The target is the protein-export chaperone SecB from Acinetobacter: MNIQLTSTKTLFLKVQPPQDDSIEQEEKFSFDYQVEYPESIKNKFIIVIKSLIEHKSGYHLDTIFLAEFKIDSDINDEFKSSKFPFVNAPAIAYPFFRTFIASTLVNCGLEVMYLPSVNFEAMYKKKKENSV

The starting nanobody, numbered sequentially like the target, is: EVQLVESGGGLVQPGGSLRLSCAASGSLRLIVSMAWYRQAPGKGRELVAGIGFFDRTNYADSVKGRFTISRDNAKNTLYLQMNSLRPEDTAVYYCAFEKLSLEELELYDYWGQGTLVTVSS

Modelled complex:
């Protein structure tokens, strides 16, 4: 089974300057992802990454980042229940997302944040436990 | 498709309270934000309150401390609790949901029909 990243797209980016509050804030990175299957294409799927960055400067970045993948055959229920879309694909996509965030911060004149490593297998287990 | 239906509007005296509800139906899997907007006669539509990524809320300065946005996931319902109402809060109130379209890879807005709030003695 081969999964291949075919494209990425930043669908949404909001960069919001600090409010009038002068309270110093800790940096925070909120991250989640979903696996989605377009009805019109049988051999592609999309990793949808949502994030919120609360930068120490008080800036907030809200992001929706898409990573499109292709597989060798039509996607079936066996594939959908496997680790490929839930672990391997987001692990391939995440470095591209990290690079996008880093360059966005630089282009906004903000200090770079080093985003943490993500344990996608642990996230997968939580998503399975919460899925109904 | 998403369908949104507002309720709870009406006539209220200054200083009073109202609670607006927005019942959502349809496919809610890819909803990324929810908000209340309002439009007074002769004015543009303005954001009142929103719930964004990771349940972070925001409010227009004119309503901070008086209005509270909340949601009930079990009922798929968005609420706006409006306290200490003023005549300038008179408007048609709309709920709006933002949803990702996988077919077009775009964010689309879905709007309710609106509910009228009149604050008058």
């Amino acid at each position: 089974m081969n999964i291949q990243l075919t494209s990425t797209k930043t669908l949404f980016l909001k960069v919001q300057p600090p409010q009038d509050d002068s309270i110093e804030q800790e940096e925070k990175f909120s991250f989640d992802y979903q696996v989605e299957y377009p009805e019109s294409i049988k051999n592609k799927f999309i990793i949808v990454i949502k994030s919120l960055i609360e930068h120490k400067s008080g800036y907030h970045l809200d992001t929706i980042f898409l990573a499109e993948f292709k597989i060798d055959s039509d996607i079936n229920d066996e594939f959908k229940s496997s680790k490929f879309p839930f672990v391997n694909a987001p692990a391939i996509a995440y470095p591209f997302f990290r690079t996008f965030i880093a360059s966005t911060l630089v282009n906004c004149g903000l200090e770079v944040m080093y985003l943490p490593s993500v344990n996608f297998e642990a996230m997968y287990k939580k998503k399975k436990e919460n899925s109904v | 498709e998403v369908q949104l239906v507002e309720s709870g509007g009406g006539l209220v005296q200054p200083g009073g309270s109202l609670r607006l509800s927005c019942a959502a139906s349809g496919s809610l899997r890819l909803i990324v934000s929810m908000a209340w907007y309002r439009q007074a006669p002769g004015k543009g539509r303005e954001l009142v309150a929103g719930i964004g990524f990771f349940d972070r809320t925001n409010y227009a300065d004119s309503v901070k401390g008086r209005f509270t946005i909340s949601r009930d996931n079990a009922k798929n319902t968005l609420y706006l609790q409006m306290n200490s109402l003023r005549p300038e809060d008179t408007a048609v109130y709309y709920c709006a949901f933002e949803k990702l379209s996988l077919e077009e890879l775009e964010l689309y807005d879905y709007w309710g029909q609106g509910t009228l709030v009149t604050v008058s003695s």

All structures and outcomes here are computed, so they are plausible predictions that no experiment has checked.

We begin with L30Q+R56I, which is computed to be unfavorable against the starting nanobody, our first working design. In CDR1, Gln30 adds hydrogen bonds to the target's Gln34, Glu36 and Lys50. In CDR2, Ile56 still touches target Leu52 but gives up arginine's salt bridge to Asp62 and hydrogen bond to His60. We cannot separate the two effects, and neither edit is kept.

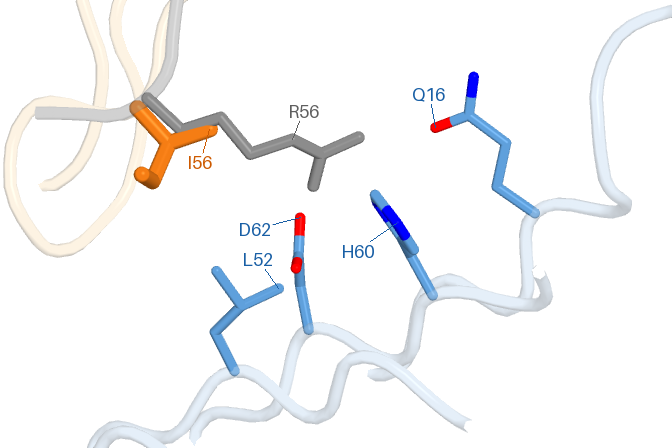
R56I beside target Leu52, His60 and Asp62, with the old side chain gray, the new one orange and target residues blue. Each close-up shows one of several predicted models, with close polar atoms joined by dashes; the description keeps to bonds found in a majority of the models.

Next is F54L in CDR2, computed to be favorable. The phenylalanine lies across two target strands, Ser30 to Asp32 and Lys50 to Leu52. Leucine keeps the first stretch and Leu52, which the binder's neighboring Phe53 now also reaches. A smaller hydrophobic side chain may let the loop settle differently, though some contacts elsewhere are lost. This candidate becomes the working design.

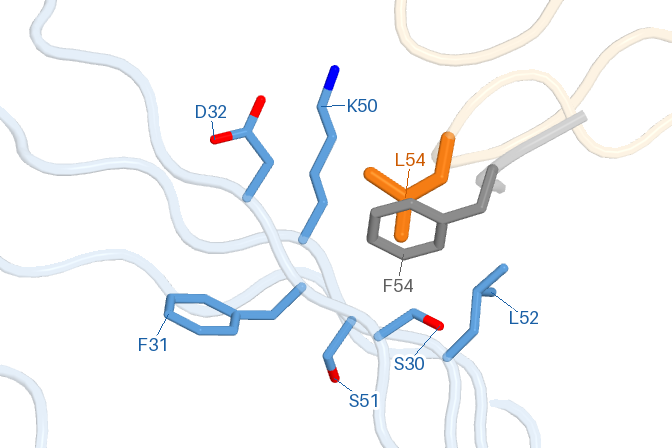
F54L with target Ser30 to Asp32 and Lys50 to Leu52.

In CDR3, L105R is computed to be strongly unfavorable. The backbone hydrogen bond to target Lys9 survives, while the side chain trades packing on target Leu66 for contact with Lys9 and a salt bridge to Glu68. The binder's Arg29 and Leu102 also lose contacts. The new charge pair apparently fails to make up for the disturbance in this setting, and Leu105 stays.

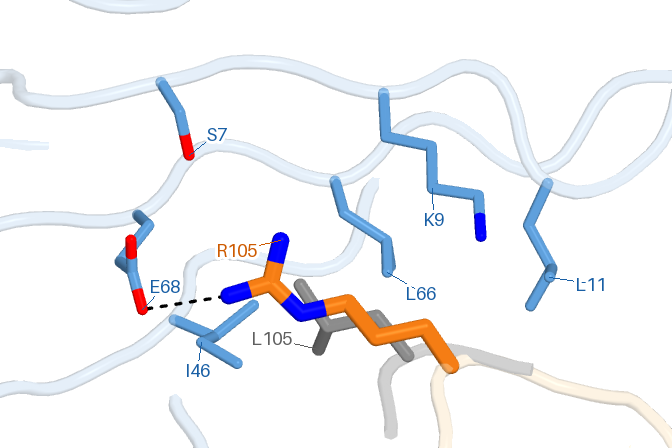
L105R near target Lys9, Leu66 and Glu68.

L102R, in the same loop, is also computed to be unfavorable by a wide margin. Leucine rests against the target's Glu36 and Pro38. Arginine leaves the proline, forming salt bridges to Glu36 and Glu39 and a hydrogen bond to the Tyr37 backbone. Meanwhile the binder's Glu103 ends up near target Glu39, so repulsion and lost packing may outweigh the new bonds.

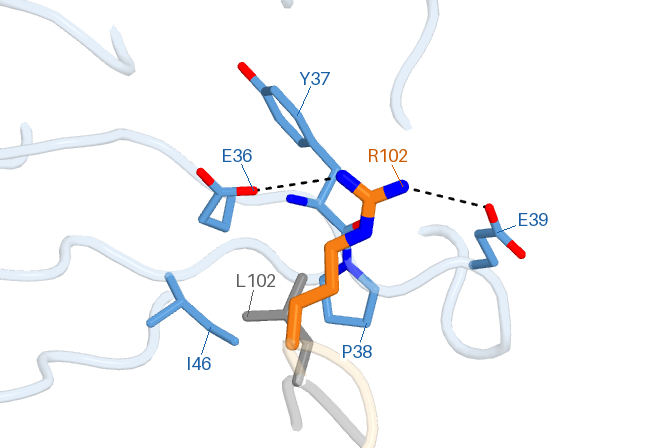
L102R alongside target Glu36 to Glu39.

The candidate L100V, again in CDR3, is computed to be strongly unfavorable. Leucine spans a hydrophobic target patch of Leu11, Val48 and Leu66, whereas valine reaches only Leu11. The binder's Arg29 also loses its hydrogen bonds to target Gln34 and Val35, and its Leu105 leaves target Leu66. The cost may lie in this wider loosening around a shortened side chain.

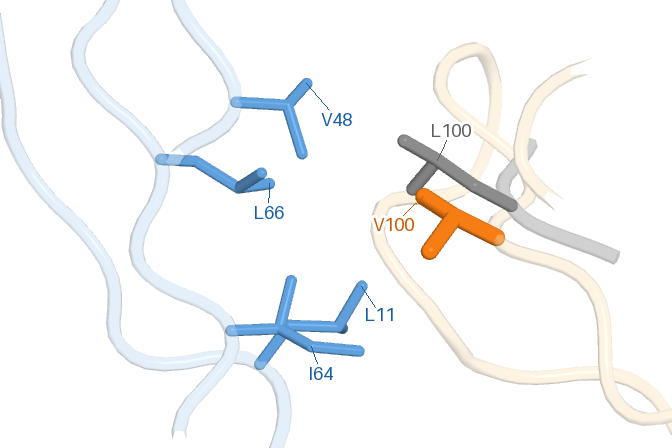
L100V facing target Leu11, Val48, Ile64 and Leu66.

For L54R+L105F, the computed effect is heavily unfavorable. Arg54 forms a salt bridge with target Asp32 but no longer lies against Phe31 or Leu52, and the binder's Phe53 shifts away from target Phe12 and Asp62. Phe105 keeps target Leu66 and adds packing on Lys9 and Ile46. Disrupted hydrophobic packing in CDR2 is a plausible cause, though neither edit is isolated.

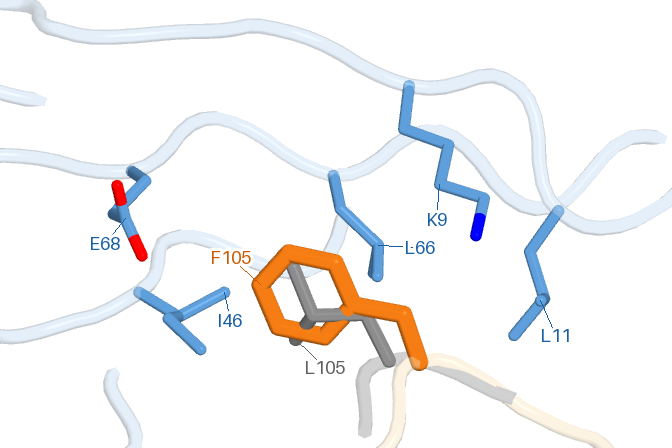
L105F among target Lys9, Ile46 and Leu66.

Turning to CDR1, L30P+V32R is computed to be strongly unfavorable. Pro30 touches target Glu36 as leucine does, while Arg32 keeps target Ile64 and exchanges Lys50 for Phe12. The binder's Arg29 loses part of its hold on target Gln34 and Glu36. Proline restricts the backbone and arginine adds bulk and charge, so either could distort the loop.

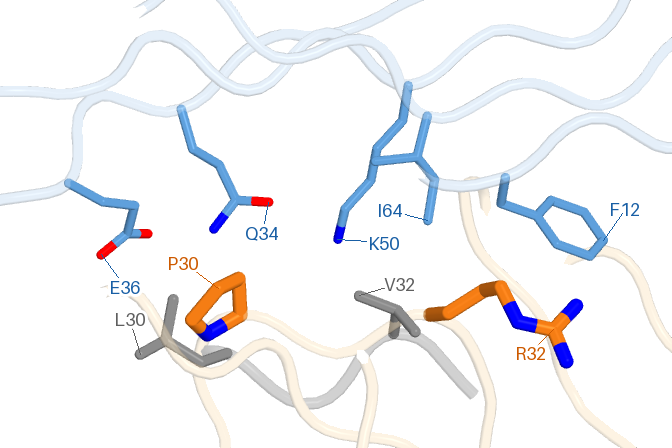
L30P+V32R with target Phe12, Glu36, Lys50 and Ile64.

R56V+L100I is computed to be favorable. Val56 stays against target Leu52 without the salt bridge to Asp62. Ile100 keeps target Leu11 but drops Val48 and Leu66, and the binder's Leu107 regains target Ile64. These contacts do not readily explain the gain, but they suggest that the lost ones are dispensable. In contrast to the Val100 candidate, binder Arg29 retains its hydrogen bonds. Both edits join F54L in the working design.

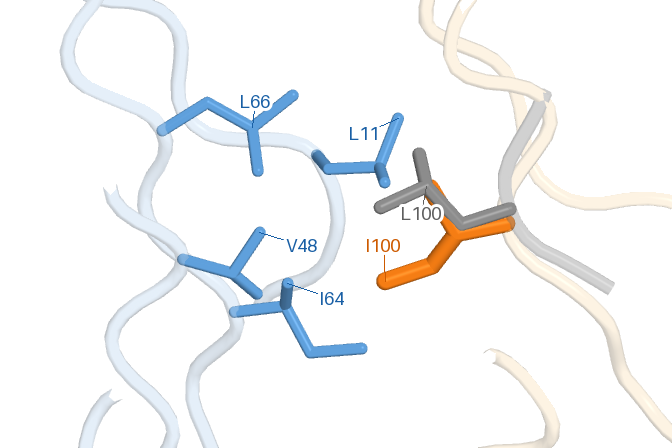
L100I opposite target Leu11, Val48, Ile64 and Leu66.

Now comes L30W+L54F, computed to be strongly unfavorable. Trp30 spreads from target Glu36 onto Gln34 and Val48, and Phe54 adds target Lys50 and Ser51. However, the binder's Arg29 loses its hydrogen bonds to target Gln34 and Val35 and its packing on Glu36. The large indole may be gaining contacts at its neighbor's expense.

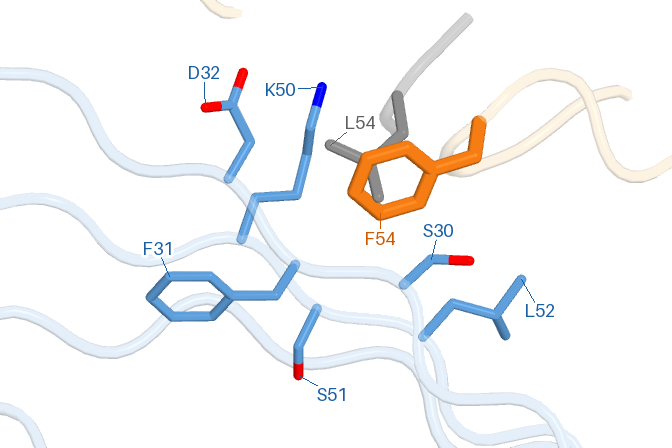
L54F with target Ser30 to Asp32 and Lys50 to Leu52.

L54F alone is computed to be about neutral, so Leu54 stays. The ring again reaches target Lys50 and Ser51, while the binder's Phe53 and Val56 both let go of target Leu52, perhaps an even trade. This points to L30W as the main liability in the previous candidate. It also suggests that leucine's earlier advantage depends on the surrounding sequence.

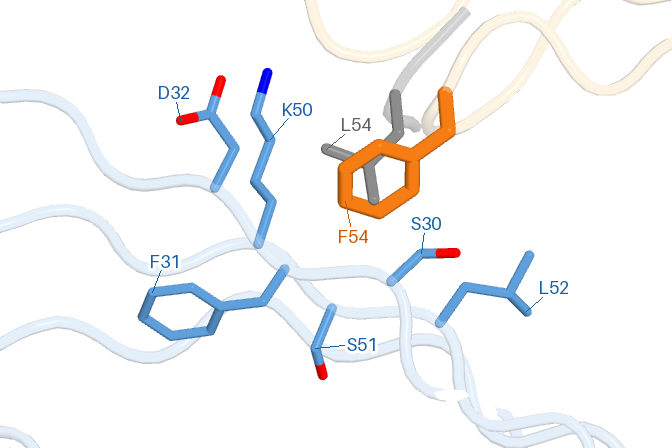
L54F on its own, beside target Phe31, Lys50, Ser51 and Leu52.

The CDR3 pair I100Q+E106L is computed to be strongly unfavorable. In the working design, Ile100 sits against target Leu11, which binder Glu106 only grazes. The candidate cannot be placed reliably on the target, leaving no new contacts to interpret. A polar amide may suit this hydrophobic patch poorly, but either edit could be responsible.

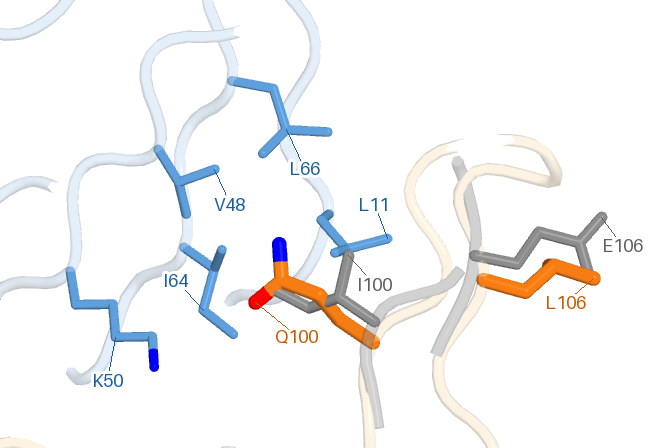
I100Q+E106L near target Leu11, Val48 and Leu66.

With L102F+E103Y, the computed result is again strongly unfavorable. The edits replace the leucine resting on target Glu36 and Pro38, and the glutamate that hydrogen bonds to the target loop at Glu39 and Ser40. No trustworthy binding geometry emerges. We can only suppose that two aromatic rings fit badly here, or that the carboxylate is missed.

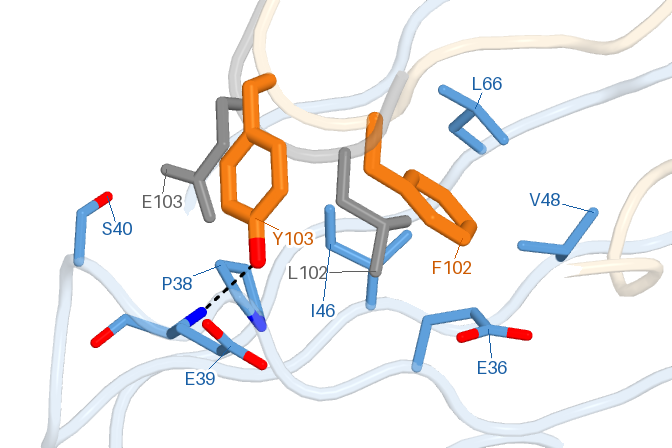
L102F+E103Y by target Glu36, Pro38, Glu39 and Ser40.

R29Y+L54W is computed to be unfavorable. Tyr29 gives up arginine's salt bridge to target Glu36 and bonds instead to the backbone of Asp32 and Tyr33. Trp54 adds a hydrogen bond to the backbone of target Ser51, while binder Phe53 loses target Phe12, Leu52 and Asp62. Either the missing charge pair or the rearranged CDR2 could account for the decline.

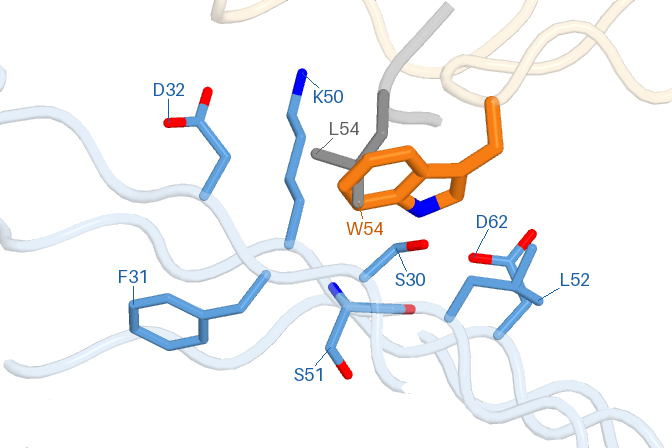
L54W beside target Ser30, Phe31 and Lys50 to Leu52.

The CDR2 edit F53W is computed to be unfavorable as well. Phenylalanine nestles among the target's Phe12, Leu52, Asp62, Thr63 and Ile64. Tryptophan leaves all of them and touches only Lys50, which suggests it is too large for the site.

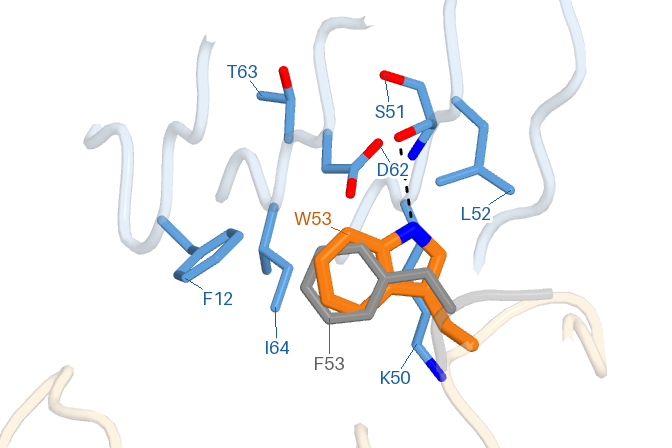
F53W with target Phe12, Lys50, Leu52 and Asp62 to Ile64.

For F53L+L105R, the computed effect is favorable. Leu53 keeps target Leu52, Asp62 and Ile64, and trades Phe12 and Thr63 for Lys50. Arg105 again pairs with target Glu68, but this time preserves the packing on Leu66, and binder Glu106 gains a salt bridge to target Lys9. Arginine may be acceptable here when it adds charge without sacrificing packing. Because the working design has changed since L105R was tried alone, we cannot credit F53L for the reversal. Both edits are carried forward.

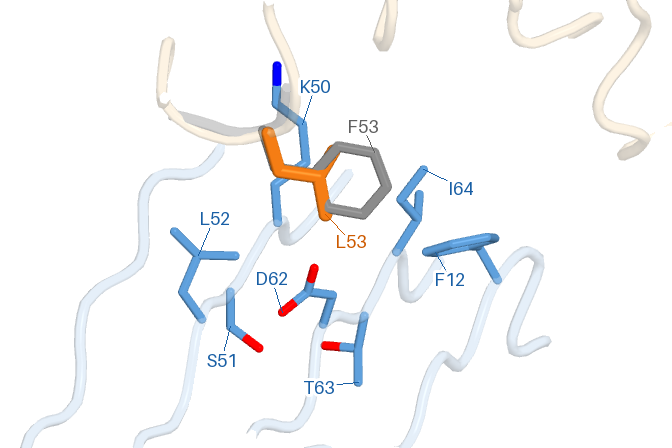
F53L among target Phe12, Lys50, Leu52, Asp62 and Ile64.

Next door, L54P is computed to be strongly unfavorable. Leu54 covers target Ser30 to Asp32, Lys50 and Leu52, whereas the proline candidate has no dependable placement. Proline probably lacks the reach to span these strands and may also bend CDR2 out of shape.

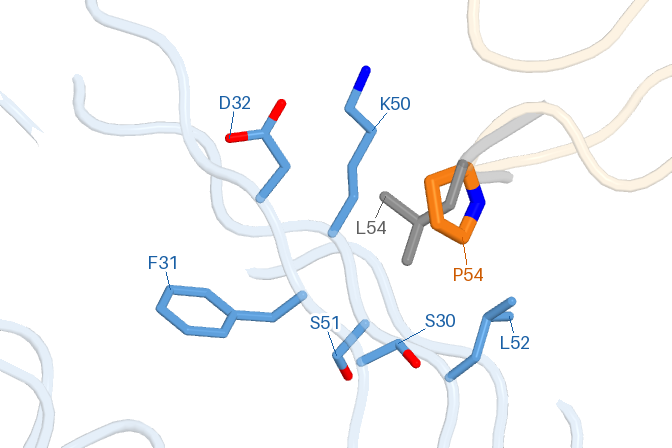
L54P laid onto the earlier design's pose, with target Ser30 to Asp32 and Lys50 to Leu52.

The best design overall carries F53L+F54L+R56V+L100I+L105R and is computed to be far more favorable than the start: EVQLVESGGGLVQPGGSLRLSCAASGSLRLIVSMAWYRQAPGKGRELVAGIGLLDVTNYADSVKGRFTISRDNAKNTLYLQMNSLRPEDTAVYYCAFEKISLEERELYDYWGQGTLVTVSS

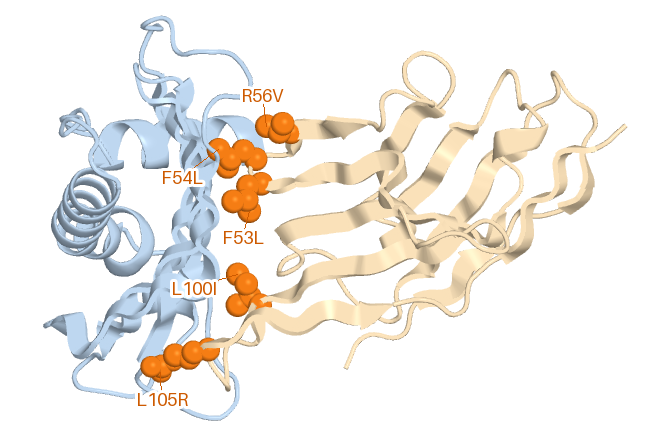
The final complex, with the target pale blue, the binder pale orange and side chains that differ from the start as orange spheres.

So what does SecB want from a binder? Over its strands, the predictions favor moderately sized hydrophobic side chains. The binder's Leu53, Leu54 and Val56 gather around target Leu52, its Val32 and Leu107 meet target Ile64, and its Ile100 meets target Leu11. Phenylalanine is tolerated at binder position 54, and leucine remains preferred at 30 and 102, beside target Glu36.

Around that packing, the predictions favor keeping the polar anchors: binder Arg29 on target Gln34 to Glu36, and binder Glu103 on the target loop at Glu39 and Ser40. The binder's Arg105 and Glu106 can pair with target Glu68 and Lys9, with the arginine apparently needing to stay against Leu66. On the binder, the predictions discourage tryptophan at 30 or 53, proline at 54, valine at 100 and arginine at 102, and more generally they warn against gaining a contact by dislodging a neighbor.